Tuning a nanobody against GlnR

The surface this nanobody covers on GlnR, a helix-turn-helix transcriptional regulator from actinomycetes, has two parts. One is an acidic stretch made up mostly of loop. The other is a helical face where a small greasy patch gives way to more acidic side chains.

The target: MRPLDPARGVYGISVAADLVGMSVQRLRWYESQELLDPERTAGGTRRYSEDDLYRLRRIDELLEAGLNLAGIAMVLHLQDENQDLHHQLRQQEREDRESTDENGRKRG

The starting nanobody: QVQLQESGGGLVQAGGSLRLSCAASGRTSILIYVGWFRQAPGKEREFVTAIRVKDGTTNYADSVKGRFTISRDNAKNTAYLQMNSLKPEDTAVYYCAGIRGVARSMPELYDYWGQGTQVTVSS

Backbone model:
């Protein structure tokens, strides 16, 4: 198993489409609906990340669950915010533990 | 967590130009896009343009393509909207906004908003 930055764009559109079981046209359509925003090379070529593949599968799941595109955009946006909040909480907990371990005191 | 402040609005003749600025402060690194929206009296707020903070990718509403240009100065955390060939229908309050997601044209998903600056285009 190789270490991989899940946010780094590595897959071209044809490979990404194959990996998620969708057409290239469907990937482009989701992007045009602002549900997905893959990285681009300097030449403008799309590069999909592992996070993008997960997001594509989530879009299909939400469509299958009966949400319209606006609802999907809202759910995905809330999920992004939730991940940001959890990241902030983990960073705060790490900083608090390091401060306490160092001398048992906190500094604001 | 992010404060946005617009400037540069004013009165201009049709065919003229204005440049708006949006200064961002606070935790600006959380923003994926900075965008401009506008609202004319009695109308809904509409998307004008957005720029992706990470790489400068731009998006424009069809009504402003070729006339407006968005840019960003990363060192100053400031986005600019150059508005050329202005028309009376461009008259509106212009709002700078920041979003932590990819739905850059959906005003209901923007978390951070400036207070707005008036642009009036006379015929």
């Amino acid at each position: 198993m190789r270490p991989l930055d899940p946010a780094r764009g590595v897959y071209g559109i044809s490979v990404a489409a194959d990996l998620v079981g969708m057409s290239v046209q469907r990937l482009r359509w989701y992007e045009s609906q602002e549900l997905l925003d893959p990285e681009r090379t300097a030449g403008g070529t799309r590069r999909y990340s592992e996070d993008d593949l997960y997001r594509l599968r989530r879009i299909d799941e939400l469509l299958e669950a009966g949400l319209n595109l606006a609802g999907i955009a809202m759910v995905l946006h809330l999920q992004d915010e939730n991940q940001d909040l959890h990241h902030q909480l983990r960073q705060q907990e790490r900083e608090d533990r390091e401060s306490t371990d160092e001398n048992g005191r906190k500094r604001g | 967590q992010v404060q946005l402040q617009e400037s540069g609005g004013g009165l201009v003749q049709a065919g003229g130009s204005l440049r708006l600025s949006c200064a961002a402060s606070g935790r600006t690194s959380i923003l994926i896009y900075v965008g401009w929206f506008r609202q004319a009296p009695g109308k809904e707020r509409e998307f004008v343009t957005a720029i992706r903070v990470k790489d400068g990718t731009t998006n424009y509403a069809d009504s402003v393509k070729g006339r407006f240009t968005i840019s960003r100065d990363n060192a100053k955390n400031t986005a600019y909207l150059q508005m050329n060939s202005l028309k009376p229908e461009d008259t509106a309050v212009y709002y700078c906004a920041g979003i932590r997601g990819v739905a850059r044209s959906m005003p209901e998903l923007y978390d951070y908003w400036g207070q707005g600056t008036q642009v009036t285009v006379s015929s």

Residues are numbered sequentially along each chain, without an antibody numbering scheme. All structures and binding effects here are computed estimates that experiments would need to confirm.

At the start, all three of the binder's recognition loops, CDR1 to CDR3, reach the acidic stretch between target E34 and E39. CDR3 also lies across target A73, M74 and H77. Each mutant is made from the best design so far, the incumbent, and compared with it.

Mutant 1. R100H and M106Y alter CDR3, where R100 grazes target H77, E81 and D84 and M106 rests on target A73. In this variant, the predicted interaction is greatly weakened. No reliable binding pose emerges. Tyrosine may be too bulky for its spot, but the two mutations cannot be judged separately.

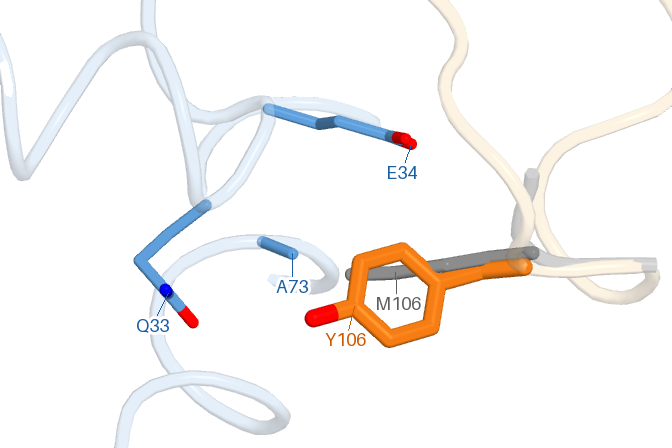
M106Y, overlaid on the earlier design's pose near target Q33, E34 and A73, with the old side chain gray, the new one orange and target residues blue. Here and below, any dashes link polar atoms that lie close in one sampled model; some don't hold up in repeat predictions, and the text doesn't count them.

Mutant 2. R104V replaces a CDR3 arginine that forms a salt bridge with target D37, leans on target E34 and hydrogen-bonds to it through the backbone. It leaves the nanobody a weaker predicted binder, with an uncertain pose. Valine has neither the charge nor the reach for that salt bridge, which probably explains the loss.

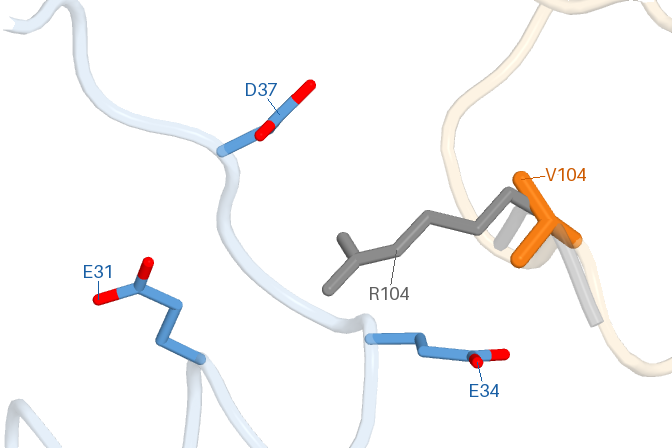
R104V with target E31, E34 and D37.

Mutant 3. R27K changes a CDR1 residue that brushes target Q88, and R52Y changes a CDR2 residue paired by charge with target D37. Predicted affinity goes sharply down, and the complex cannot be placed reliably. Losing the salt bridge is the likelier cause, since R27K keeps its charge, though neither is tested alone.

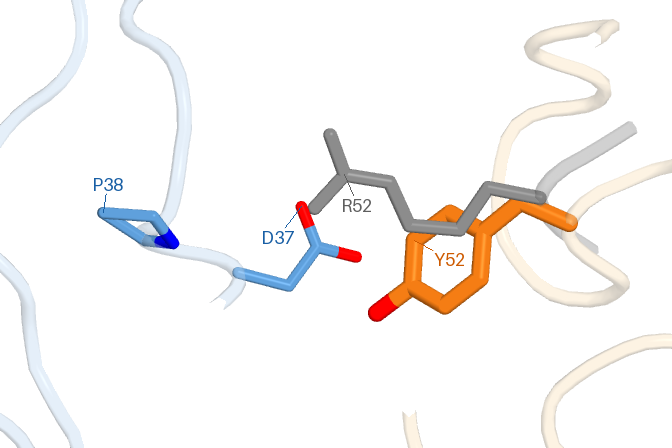
R52Y with target D37 and P38.

Mutant 4. K54N replaces the CDR2 lysine that forms a salt bridge with target E39, while A103N alters a CDR3 residue just skimming target E34. The modelled interaction is weakened, and the pose is uncertain. Neutral asparagine cannot supply the charge pair, although A103N may share the blame.

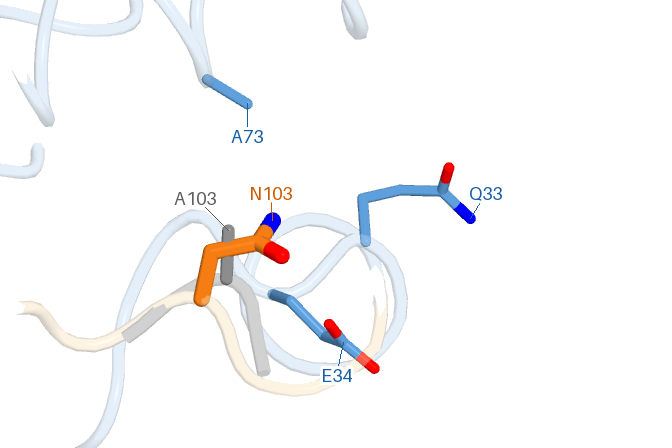
A103N with target Q33, E34 and A73.

Mutant 5. L109D changes the CDR3 leucine that covers target A73, M74 and H77 and makes a backbone hydrogen bond to H77. It leaves a much weaker predicted binder with no settled pose. Burying a carboxylate against a largely nonpolar patch is probably costly, because it sheds water and gains little in return.

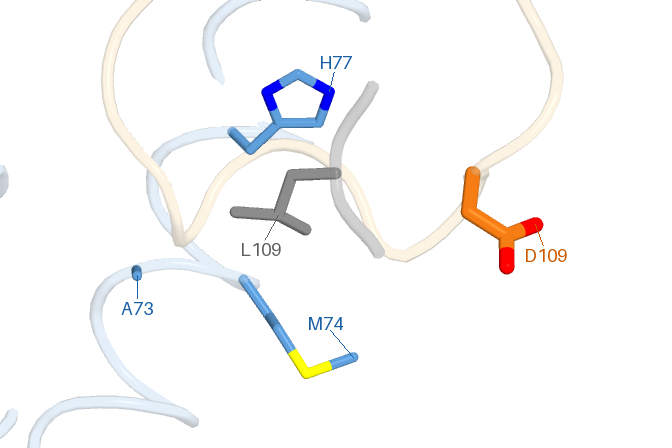
L109D, overlaid on the earlier design's pose, with target A73, M74 and H77.

Mutant 6. V102G and A103Y change neighbors in CDR3. V102 sits against target L35 and D37, and A103 lies at the edge of target E34. Computed affinity falls steeply, and no dependable pose appears. Glycine may leave a hollow, tyrosine may crowd the loop, or both.

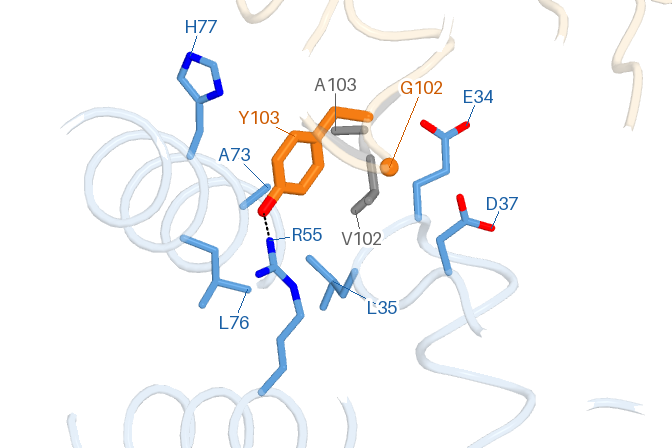
V102G and A103Y with target residues including E34, L35, D37 and R55.

Mutant 7. L109G strips away the side chain lying over target A73, M74 and H77. The predicted interaction is greatly weakened, and the pose is unresolved. No charge is introduced this time, which suggests that the leucine's nonpolar contact matters in itself. Glycine may also loosen the loop.

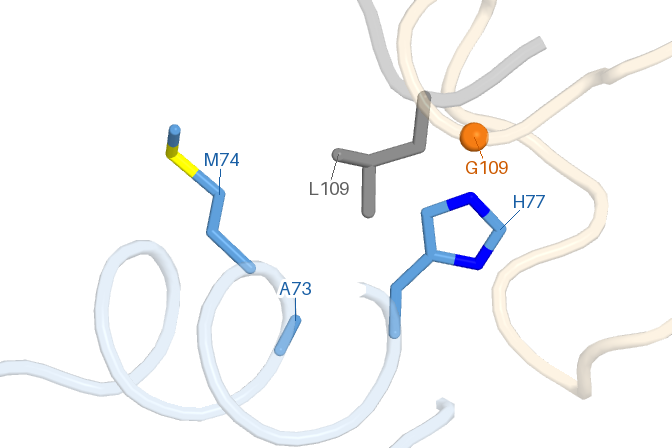
L109G with target A73, M74 and H77.

Mutant 8. S105A removes the hydroxyl from a CDR3 serine that hydrogen-bonds to target E34 through both side chain and backbone. It leaves a far weaker predicted binder, without a trustworthy pose. So large an effect from so small a change suggests that the hydroxyl helps pin CDR3 to the glutamate.

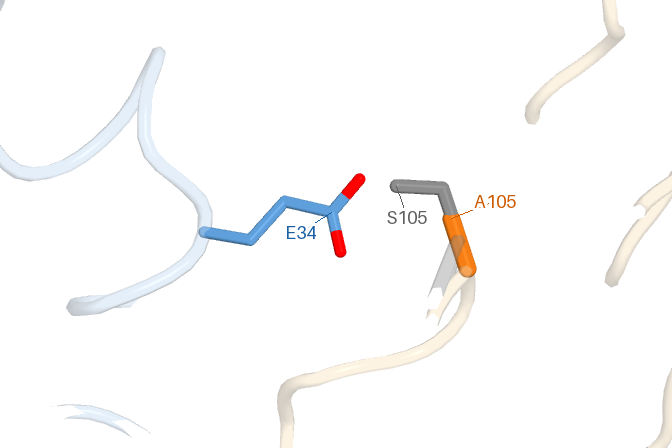
S105A with target E34.

Mutant 9. I32Y changes a CDR1 residue that has no lasting contact with the target. Predicted affinity goes up, and this mutant becomes the incumbent. Y32 lies against target D37 and hydrogen-bonds to it, while binder R52 gains closer contact with D37 and a bond to its backbone. Tyrosine apparently has the length and the hydrogen-bond donor that isoleucine lacks.

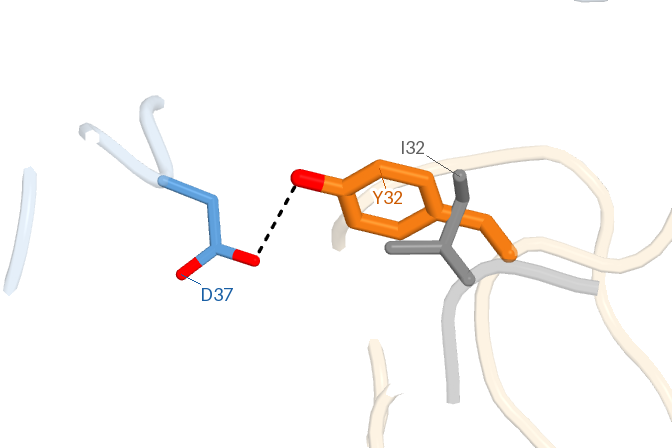
I32Y with target D37.

Mutant 10. I30S alters a CDR1 residue that grazes target D84 and Q88. R100V replaces an arginine that now rests on target E81 and forms a salt bridge with target D84. The predicted interaction is strengthened, and both mutations join the incumbent. S30 hydrogen-bonds to D84 and Q88, and V100 nestles against E81 and D84. Elsewhere, binder R27 gains a hydrogen bond to target Q92, binder D111 meets E81, and binder M106 leaves target A73. The new contacts seem to outweigh the lost salt bridge, but neither mutation can be credited alone.

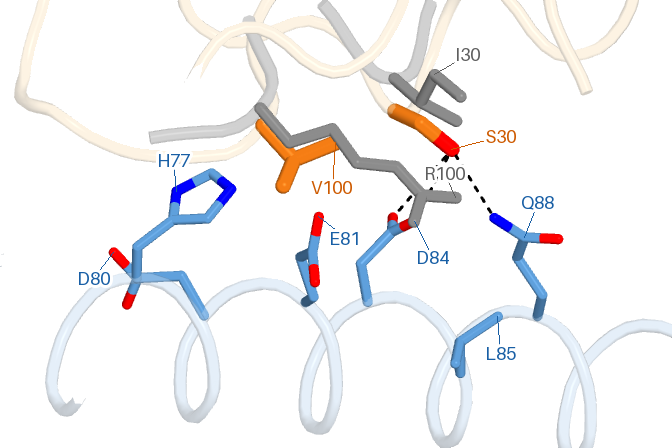
I30S and R100V with target residues including E81, D84 and Q88.

Mutant 11. Y33W changes a CDR1 tyrosine that touches and hydrogen-bonds to target D37, and G101E changes a CDR3 glycine close to target H77 and D80. The pair leaves a much weaker predicted binder whose pose is unclear. Tryptophan lacks the hydroxyl and glutamate brings negative charge toward D80, so either could be responsible.

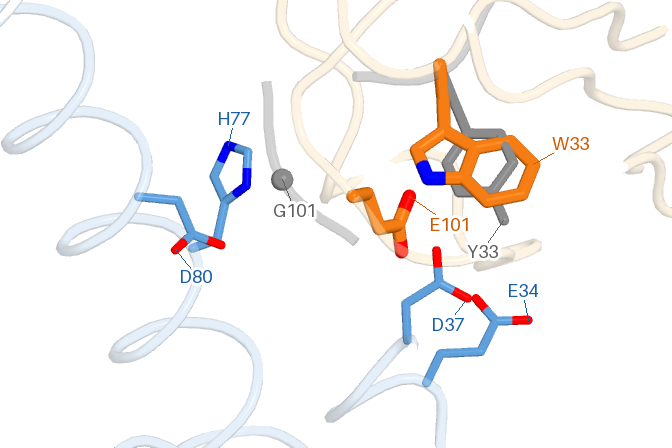
Y33W and G101E, overlaid on the earlier design's pose, with target E34, D37, H77 and D80.

Mutant 12. G101D changes only that glycine, which makes glancing contact with target H77 and D80. Computed affinity drops sharply, and no reliable pose is found. Repulsion from the acidic helix is plausible, but the loop may also need glycine's small size or backbone freedom.

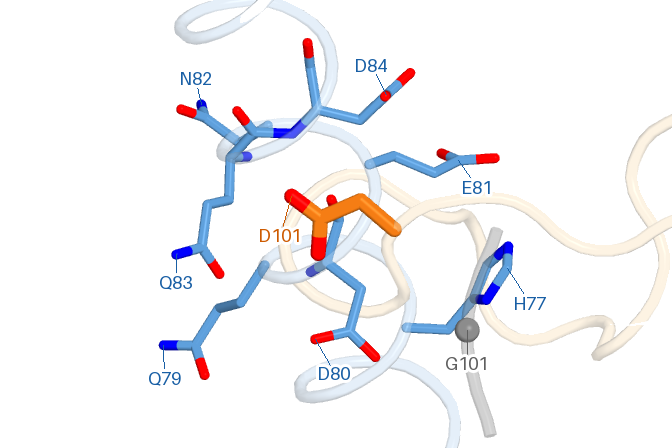
G101D, overlaid on the earlier design's pose, with target residues including H77, D80, E81 and D84.

Mutant 13. L109I swaps in an isomer for the leucine, which in this incumbent touches target A73 and H77 and keeps its backbone bond to H77. The modelled interaction is greatly weakened, with no clear pose. Being nonpolar is evidently not enough. Isoleucine branches right next to the backbone, which may spoil the fit.

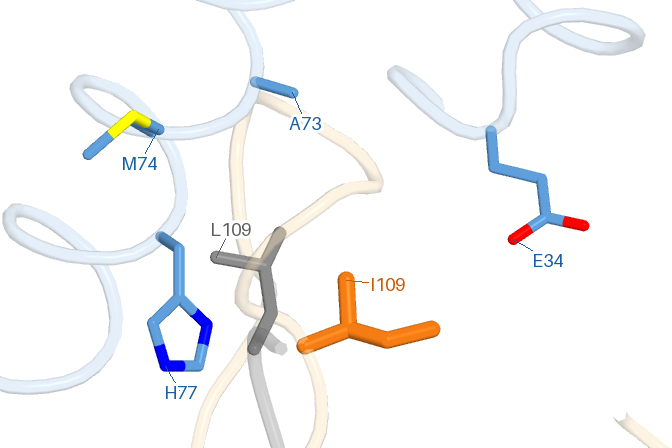
L109I, overlaid on the earlier design's pose, with target E34, A73, M74 and H77.

Mutant 14. Y32F and Y33Q change both CDR1 tyrosines, each of which lies against target D37 and hydrogen-bonds to it. They leave a far weaker predicted binder that cannot be positioned with confidence. Removing both tyrosine hydroxyls and one ring probably undoes the grip on D37, though each mutation's share is unknown.

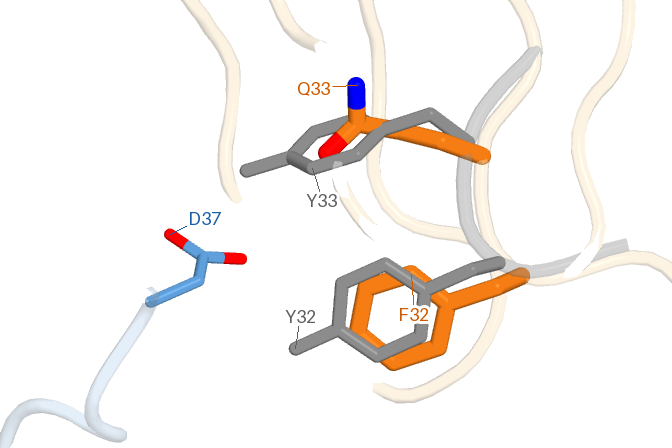
Y32F and Y33Q, overlaid on the earlier design's pose, with target D37.

Mutant 15. R52Q replaces the arginine that holds target D37 by a salt bridge and a bond to its backbone. G101S adds a small side chain near target H77 and D80. Predicted affinity is far down, and the pose is uncertain. Both replacements of R52 remove its charge, which hints that the salt bridge matters, but neither is isolated and G101 is sensitive too.

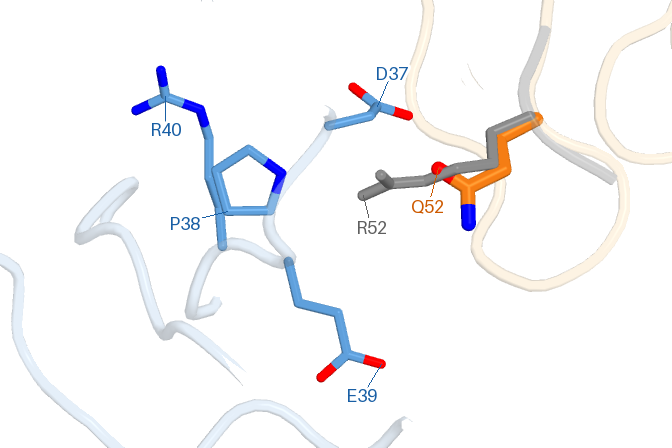
R52Q, overlaid on the earlier design's pose, with target D37, P38, E39 and R40.

Mutant 16. R104Y revisits the arginine that lies along target E34 and pairs with target D37. In this variant, the predicted interaction is weakened. Y104 keeps the contact and backbone bond with E34, but the salt bridge is gone, as is binder R27's bond to target Q92. Taken with R104V, this suggests that bulk can maintain the E34 contact but cannot replace the charge.

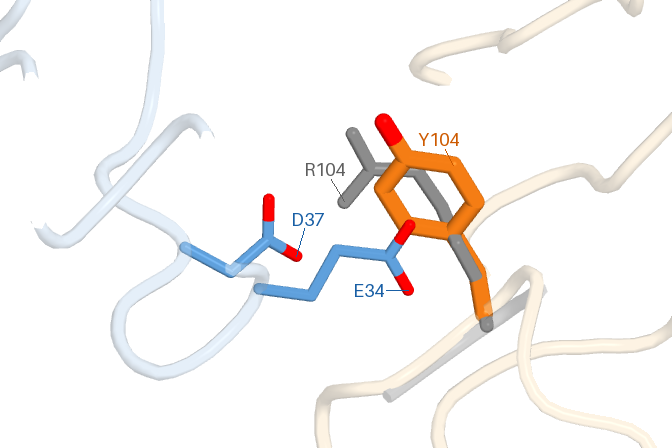
R104Y with target E34 and D37.

Mutant 17. Y33N and S105Y replace residues that hydrogen-bond to target D37 and E34, respectively. They leave a much weaker predicted binder with no dependable pose. Both new side chains can donate hydrogen bonds, but asparagine may fall short and tyrosine may overshoot. Their effects cannot be separated.

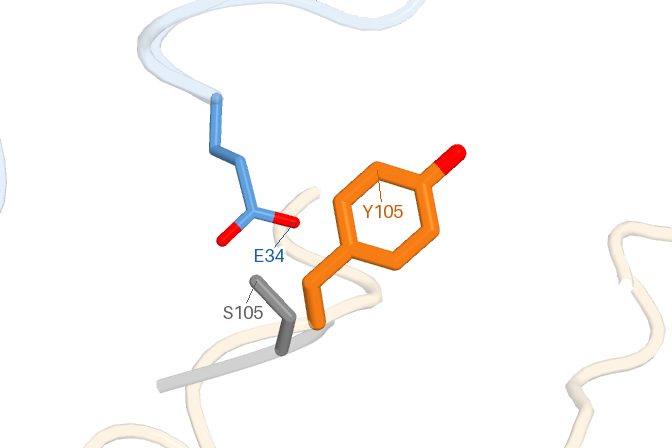
S105Y with target E34.

Mutant 18. L109F puts an aromatic ring in place of the leucine touching target A73 and H77. Predicted affinity goes up, making this the new incumbent. F109 keeps those contacts and the backbone bond to H77, and restores the contact with target M74 seen at the start. A broad, flat side chain probably covers this patch better than leucine, without isoleucine's early branch.

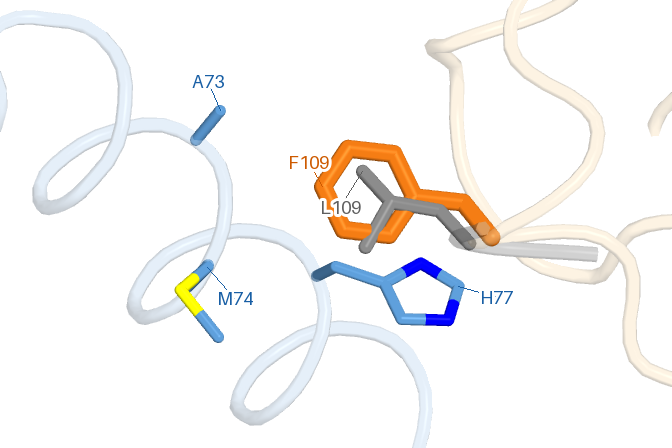
L109F with target A73, M74 and H77.

That last incumbent is the best design overall. It carries I30S, I32Y, R100V and L109F, has a confidently modelled interface, and is predicted to bind far better than the starting nanobody.

The final nanobody: QVQLQESGGGLVQAGGSLRLSCAASGRTSSLYYVGWFRQAPGKEREFVTAIRVKDGTTNYADSVKGRFTISRDNAKNTAYLQMNSLKPEDTAVYYCAGIVGVARSMPEFYDYWGQGTQVTVSS

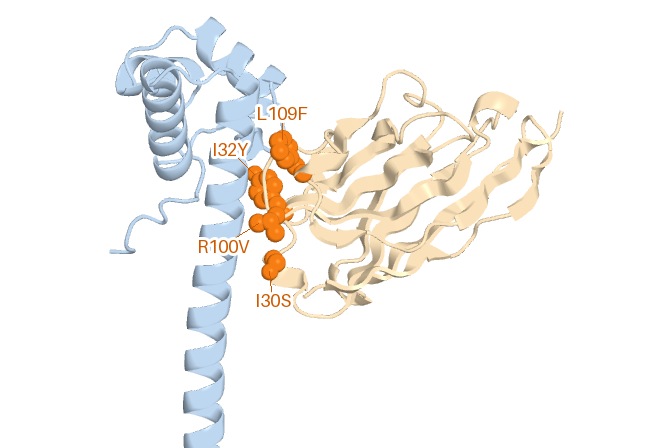
The whole final complex, with the target pale blue, the binder pale orange and side chains that differ from the start as orange spheres.

So what does GlnR want from a binder? On the acidic stretch, the predictions favor hydrogen-bond donors and positive charges. Target D37 is the hub, surrounded by binder Y32, Y33, R52 and R104, with V102 nestled between it and target L35 and R55. The binder's S105 hydroxyl holds target E34, and its K54 pairs with target E39. Single mutations support Y32, R104 and S105 directly, while the case for the others rests on contacts and double mutants.

On the helical face, the predictions favor a good fit. Binder position 109 does best with phenylalanine over target A73, M74 and H77, with leucine next. Farther along, a small polar S30 and a compact V100 work as a pair against target E81, D84 and Q88, so not every acidic residue needs a positive partner.

The changes to avoid, by these predictions, are removing the binder's charges and hydroxyls around target E34 to E39, putting aspartate, glycine or isoleucine at binder position 109, and replacing binder G101, especially with an acid.